Substitutions in a minibinder against a sugar N-acetyltransferase

The chemical problem at this site was how to cover nonpolar side chains, several of them prolines, that lie among charged and polar groups. The target was UDP-4-amino-4,6-dideoxy-N-acetyl-beta-L-altrosamine N-acetyltransferase from Pseudomonadota, and the binder was a helical protein of 63 residues. Every structure and outcome here was computed, and none was measured.

Target sequence: MSTPNSRFVPLSAELLEVIRVWRNSPRISDKMLSNQPISAAQQQSWFVGLEGDTERRYLVFCQEQTPVGMLYFTAITPARCSWGCYIGAEAVWPGSGLLLEVAALDYAFDRLGVDCLHAEVLDFNLPPQRMHKVFGYRLVTTQPDALQRNGQQHALLHYEYACAEWQANRDKVIASLPRQIREGIARISFTDY

Starting binder: SFQKKLKKLLKKYGGDLDDADEIMEIPDPDDAYDKAIEIAKSMSPENAKKFVKEFLLIYLASE

The two are predicted to dock like this:
């Protein structure tokens, strides 16, 4: 499998329908706190609301000029923000999840300049929990009964990463990954927001 | 164990379960990636990508 070039670009109007279809798919929506279908009108209204909003940033994750997912930051203050992502395309380069972990940390600390990055993961959504552990996130809070779905209560896991810790750990964490994954990480680019 | 998790993953994507029996824990990440690619050669292109992704997760999370 060839190592792709990965580019992160600000969300634009022409991609709203693509991301709406992705976000409404059960594979993605079932792993979110809100899984109600999003209409085209709701999506358009939400997108208009992003204009001038300094507390949120939404980036399209592209590989070889093809949109494949989303990387987003919310609750942005000078001190901290939260992040999330999803892969909309059905089959992507196998390193894409690991690459998104690096992209989130690098963007938050180098581009947004926050001191701390937060992530929230539902208790049944195991792959992000494992990836966060590999990268050295701290599980700081478990919020019980955060979601009732299909007759079950689910906890929301809160993860945290400090900028100083990423600065200290980045090279070691990346060196622990296979060479092809490290090459993909080296090919990340961010377009100015 | 890694071998047990790998057997489950091979069954999920239609791989050869004997690969799990023959694999010792792989200490070098580059060799682990190359092994995952080799195992995935018998799979469809879509399943190969999913298998290699999940293989990396169980490999990297094993501690």
């Amino acid at each position: 499998m060839s190592t792709p070039n990965s580019r992160f670009v600000p969300l634009s109007a022409e991609l709203l329908e693509v991301i709406r279809v992705w976000r409404n798919s059960p594979r993605i929506s079932d792993k979110m706190l809100s899984n109600q279908p999003i209409s085209a009108a709701q999506q358009q209204s939400w997108f208009v609301g992003l204009e001038g909003d300094t507390e949120r940033r939404y980036l399209v994750f592209c590989q070889e000029q093809t949109p494949v997912g989303m990387l987003y930051f919310t609750a942005i203050t000078p001190a901290r923000c939260s992040w999330g992502c999803y892969i909309g395309a059905e089959a992507v380069w196998p390193g894409s999840g690991l690459l998104l972990e690096v992209a989130a940390l690098d963007y938050a600390f180098d581009r947004l300049g926050v001191d701390c990055l937060h992530a929230e993961v539902l208790d049944f959504n195991l792959p992000p929990q494992r990836m966060h552990k590999v990268f050295g996130y701290r599980l700081v809070t478990t919020q019980p009964d955060a979601l009732q779905r299909n007759g079950q209560q689910h906890a929301l896991l809160h993860y945290e990463y400090a900028c100083a810790e990423w600065q200290a750990n980045r090279d070691k964490v990346i060196a622990s990954l296979p060479r092809q994954i490290r090459e993909g990480i080296a090919r990340i680019s961010f377009t100015d927001y | 164990s890694f071998q047990k998790k790998l057997k489950k993953l091979l069954k999920k994507y239609g791989g050869d379960l004997d690969d799990a029996d023959e694999i010792m824990e792989i200490p070098d990440p580059d060799d682990a990636y190359d092994k995952a690619i080799e195992i995935a050669k018998s799979m469809s292109p879509e399943n190969a990508k999913k298998f290699v992704k999940e293989f990396l997760l169980i490999y990297l999370a094993s501690e």

The starting binder made its contacts through two helices. Helix 3 lay against target residues P178 to R182 and reached target M1. Helix 4 ran from target E90 and A91, past P94, to L98, P127 and V134. Each mutant was made from the running best, initially this starting design, and compared with it.

Mutant 1. In our computational screen, P29→W was predicted to weaken binding greatly. The proline, in binder helix 3, had packed against target P178, and the tryptophan did the same. Binder I37 lost target M1, while binder D34 and L56 gained contacts with target R179 and P178. The bulky indole may have shifted how the helix sat. The starting design remained the running best.

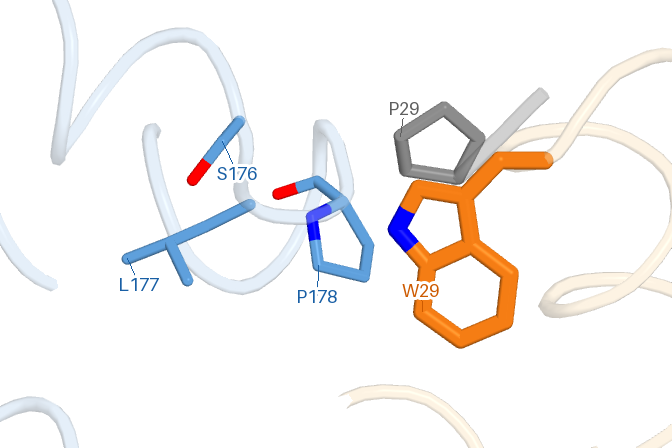
P29→W beside target S176, L177 and P178, with the old side chain gray, the new one orange and target residues blue. The close-ups each come from a single predicted structure, whose polar contacts are dashed; the text goes by what most predictions agree on, which may be fewer bonds.

Mutant 2. Were the binder to take on Y33→Q, the expected result would be a large loss of binding. The helix 3 tyrosine had covered target P178, Q180 and I181, and with glutamine the binder could not be placed reliably. A flexible amide was probably a poor replacement for a broad ring against proline and isoleucine. Y33 was kept.

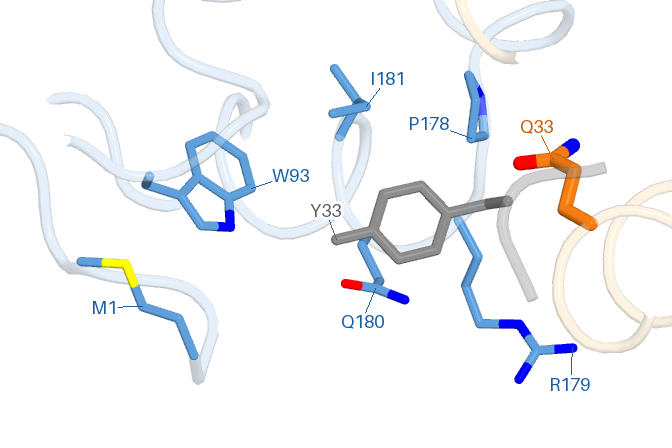
Y33→Q with target M1, W93 and P178 to I181.

Mutant 3. Scoring K53→A suggested much better binding to the target. Both lysine and alanine at this helix 4 position packed against target P94. A methyl group apparently sufficed to meet the proline ring, without confining a long, charged side chain next to it. This mutant became the running best.

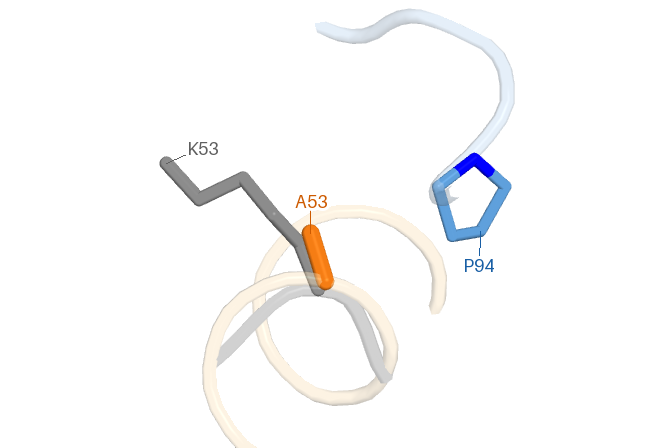
K53→A beside target P94.

Mutant 4. When A53→R was introduced into the running best, predicted binding was sharply weakened. Arginine still touched target P94, and binder D34 and L56 gained contacts with target Q180 and L98. Both long, positive residues had now fared far worse than alanine, which suggested that size, charge or both were unwelcome here. A53 stayed.

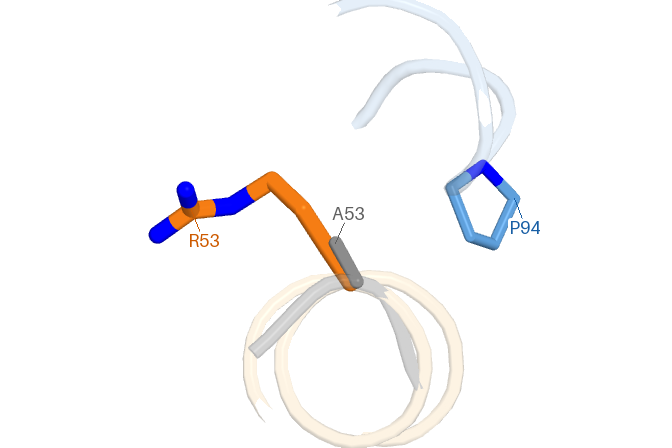
A53→R beside target P94.

Mutant 5. The screen predicted that D30→I would weaken binding severely. From helix 3, the aspartate had made a hydrogen bond to the backbone of target R179 and a salt bridge to target R182. Isoleucine could form neither, and the mutant gave no dependable model of the complex. The carboxylate, which was retained, had probably helped to fix the helix in place.

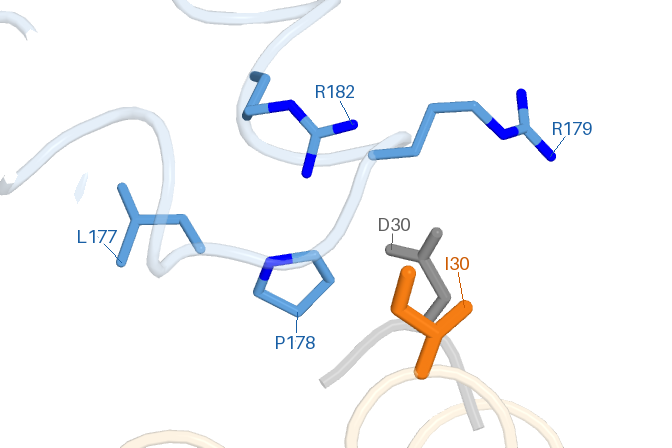
D30→I laid onto the earlier design's pose, with target L177, P178, R179 and R182.

Mutant 6. With L56→V, the binder would be expected to suffer a large loss of binding. The helix 4 leucine had rested on target I181, whereas the valine mutant's position on the target was uncertain. Valine is also nonpolar, but it is shorter and less suited to helices, so either reach or helix stability may have suffered. The leucine was kept.

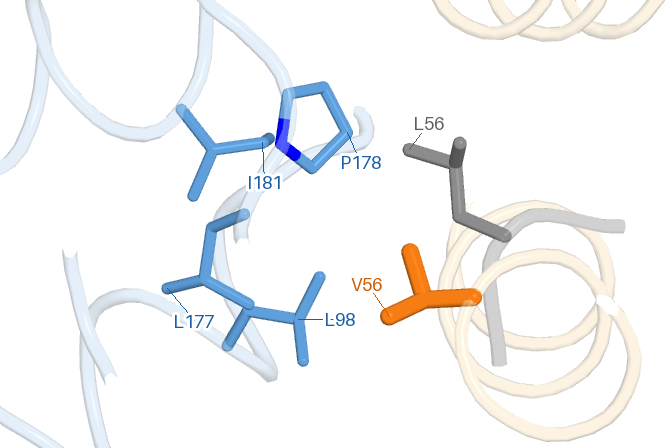
L56→V with target L98, L177, P178 and I181.

Mutant 7. Scoring P29→D together with L60→F suggested far poorer binding. Binder P29 had touched target P178, and L60 in helix 4 had nestled among target L98, V134 and L177. No convincing bound arrangement emerged for the mutant. A charge beside proline or a rigid ring in the aliphatic patch could each have been responsible, and neither substitution was carried forward.

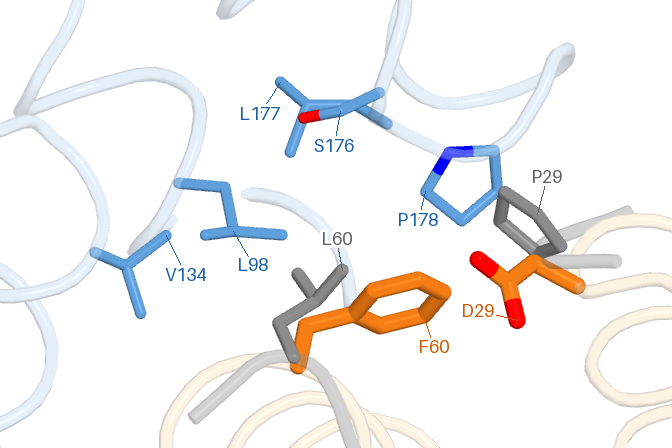
L60→F and P29→D with target L98, V134 and S176 to P178.

Mutant 8. When V52→A was introduced, modelled binding was weakened. This helix 4 position touched target P94 before and after. Binder D34 gained polar contacts with target R179 and Q180, and L56 reached target P94, but P29 lost target P178 and K50 lost its salt bridge to target E90. Unlike its neighbor at 53, this position seemed to need more bulk than a methyl group. V52 stayed.

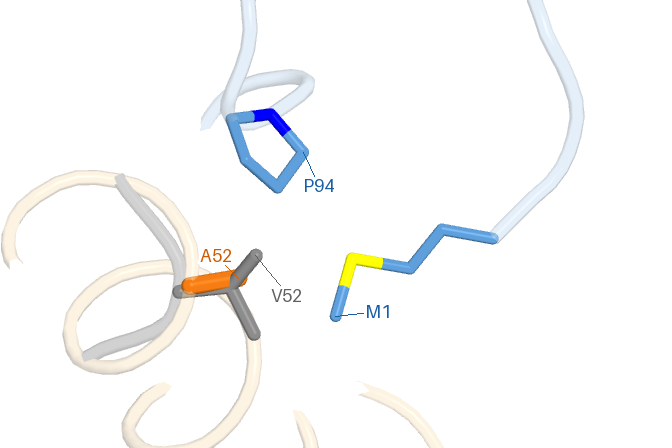
V52→A with target M1 and P94.

Mutant 9. In our computational screen, K5→L was predicted to strengthen binding. The lysine, in binder helix 1, had brought its positive charge close to target R130, and the leucine only grazed that arginine. The gain therefore more likely came from relieved repulsion than from new packing. L5 joined A53 in the running best.

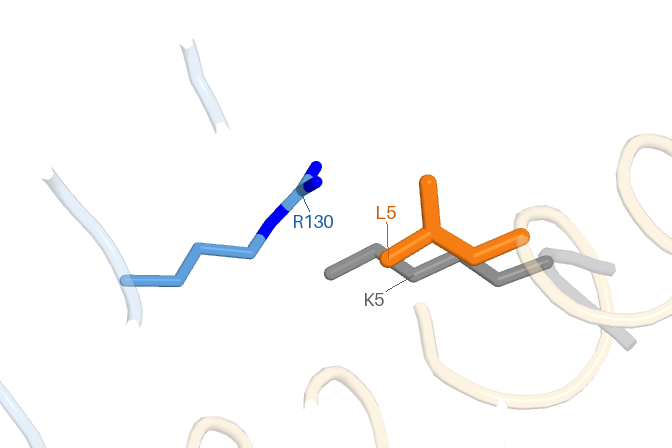
K5→L near target R130.

Mutant 10. Were the binder to take on K50→N, essentially no change in binding would be expected. The helix 4 lysine had formed a salt bridge with target E90, and asparagine instead made a hydrogen bond to that residue's backbone. Either one polar contact made up for the other or neither contributed much. The running best kept K50.

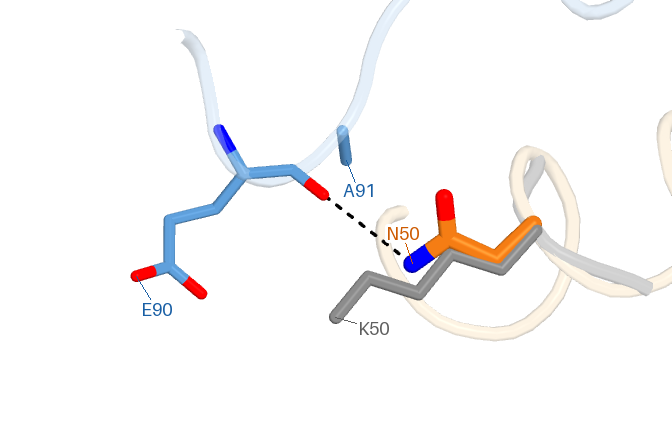
K50→N with target E90 and A91.

Mutant 11. Scoring the pair Y13→L and G15→D suggested much poorer binding. Neither Y13 in helix 1 nor G15 in the following loop had touched the target consistently, yet the mutant could not be positioned with confidence. Contacts did not explain this, although losing an aromatic ring or a flexible glycine might have disturbed the binder's own fold. Both substitutions were dropped.

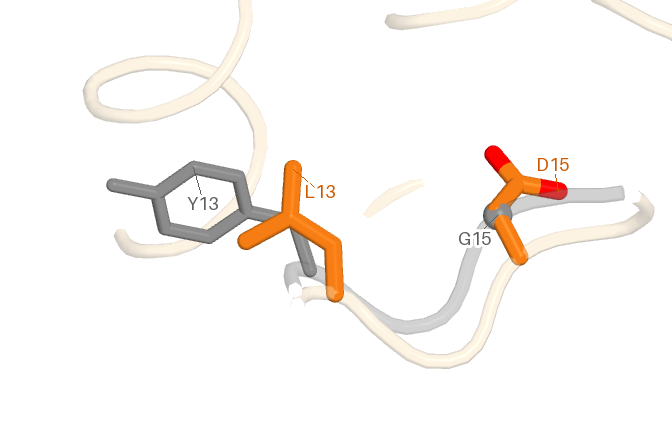
Y13→L and G15→D laid onto the earlier design's pose, with no target residue close enough to be drawn.

Mutant 12. When Y33→D and K50→R were introduced together, predicted binding fell steeply. Binder Y33 had lain against target P178 and Q180, and K50 had paired with target E90. The mutant's placement was unreliable. Loss of the ring was the likelier cause, given mutant 2 and the charge that arginine preserves, but the two effects were not separated. The running best was unchanged.

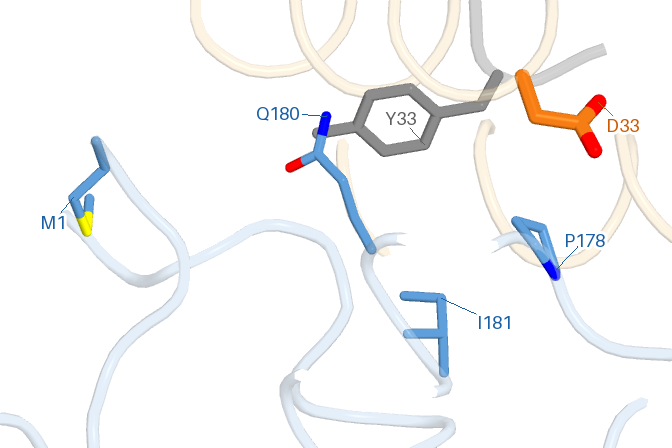
Y33→D with target M1, P178, Q180 and I181.

Mutant 13. The screen predicted that I58→R would weaken binding greatly. The helix 4 isoleucine had packed against target R130, and its replacement set one positive charge near another. Binder D30 and D34 gained contacts with target R179, as did L56 with target P178, but these apparently could not offset the repulsion or lost packing. I58 was retained.

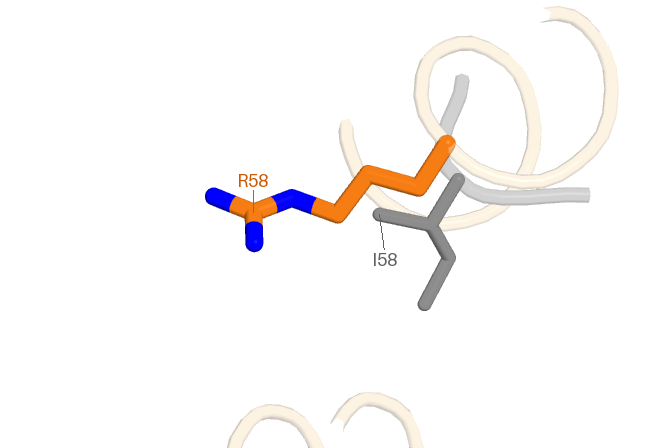
I58→R with the old binder laid onto the new pose and no target residue close enough to be drawn.

Mutant 14. If the binder took on both L5→K and A61→Y, the expected result would be a loss of binding. Late in helix 4, alanine had touched only target R130, while tyrosine also reached target K133 and V134. Binder L60 gained target L177. The restored lysine had no persistent contact, but it undid the favorable substitution of mutant 9, so the tyrosine's own effect remained unknown. Neither was adopted.

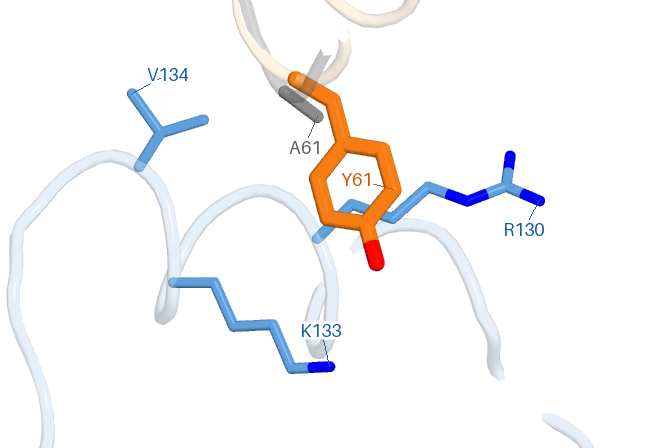
A61→Y with target R130, K133 and V134.

Mutant 15. Scoring P29→I with E63→Q suggested better binding. Binder P29 had touched target S176 and P178, whereas isoleucine met the more nonpolar pair L177 and P178. Binder L56 gained target L98 and P178, and L60 gained target L177, though D30 lost its salt bridge to target R182. Terminal residue 63 made no lasting contact in either form. Closer nonpolar packing was a plausible explanation, but removing a negative charge could also have mattered. Both substitutions entered the running best.

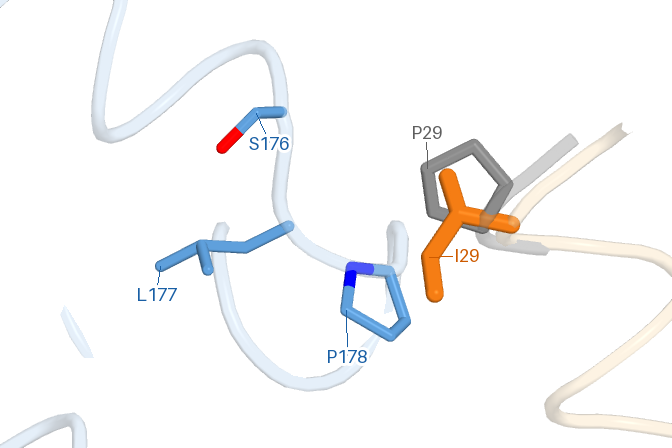
P29→I with target S176, L177 and P178.

Mutant 16. When K50→T was introduced into the running best, modelled binding was left essentially unchanged. The lysine's packing and salt bridge with target E90 disappeared, and threonine found no steady partner, while binder K49 gained target P94. Together with mutant 10, this implied that the salt bridge contributed little. K50 was left in place.

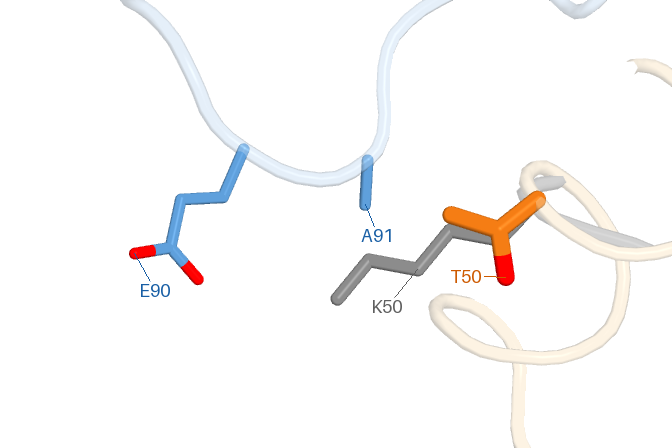
K50→T with target E90 and A91.

Mutant 17. In our computational screen, D34→N was predicted to leave binding about the same. Both side chains at this helix 3 position only brushed target Q180. Binder Y33 gained target I181, and I37 lost target M1. The negative charge seemed dispensable at so marginal a contact, and the running best retained D34.

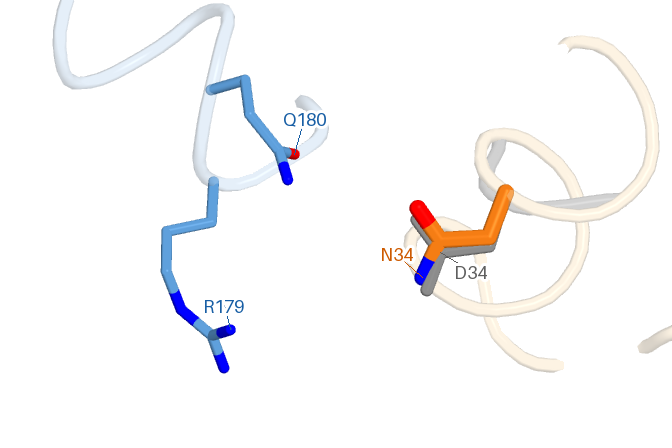
D34→N with target R179 and Q180.

Mutant 18. Were the binder to take on A61→K, a loss of binding would be expected. Lysine packed against target R130 as alanine had, but it added a like charge. Binder L57 lost target R130 and I29 lost target L177, although Y33 gained target I181. As at positions 5 and 58, repulsion from that arginine was a reasonable inference. A61 was kept.

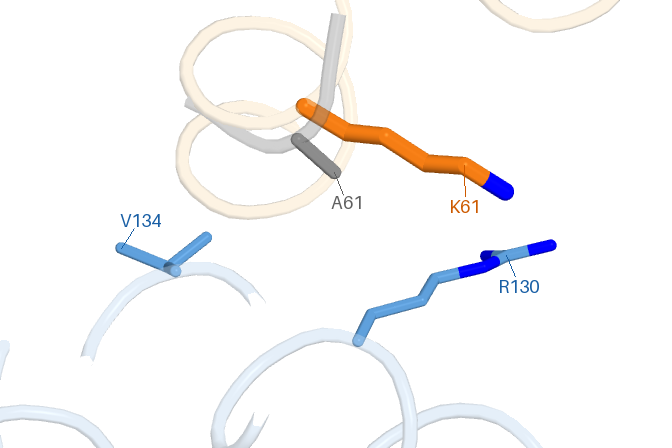
A61→K with target R130 and V134.

The overall best was mutant 15, which carried K5→L, P29→I, K53→A and E63→Q. Its interface was modelled with confidence, and its predicted binding was far better than that of the starting design.

Final binder: SFQKLLKKLLKKYGGDLDDADEIMEIPDIDDAYDKAIEIAKSMSPENAKKFVAEFLLIYLASQ

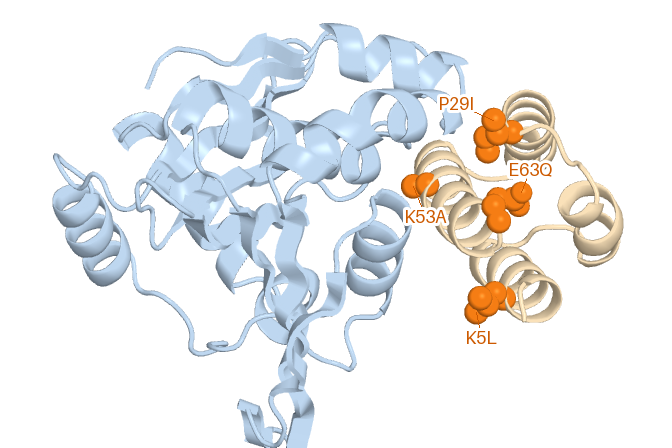
The whole final complex, with the target pale blue, the binder pale orange and side chains that differ from the start as orange spheres.

The predictions favored a mostly nonpolar interface with carefully sized side chains. On binder helix 3, they favored the ring of Y33 over target P178 and Q180, and D30 bonded to the backbone of target R179. The best design also had isoleucine at 29, against target L177 and P178, where tryptophan had fared poorly. On helix 4, valine at 52 and alanine at 53 suited target P94, and leucine at 56 suited target L98, P178 and I181. Binder L57, against target P127, R130 and M131, and L60, against target L98, V134 and L177, completed the packing, though neither was tested alone. Binder positions 34 and 50 tolerated the neutral polar replacements tried.

The predictions argued against shortening binder residues 52 or 56, placing a long, positive side chain at 53, or changing Y13 and G15 together. They also consistently disfavored positive charge near target R130, where binder positions 5, 58 and 61 each did better with an uncharged, aliphatic side chain.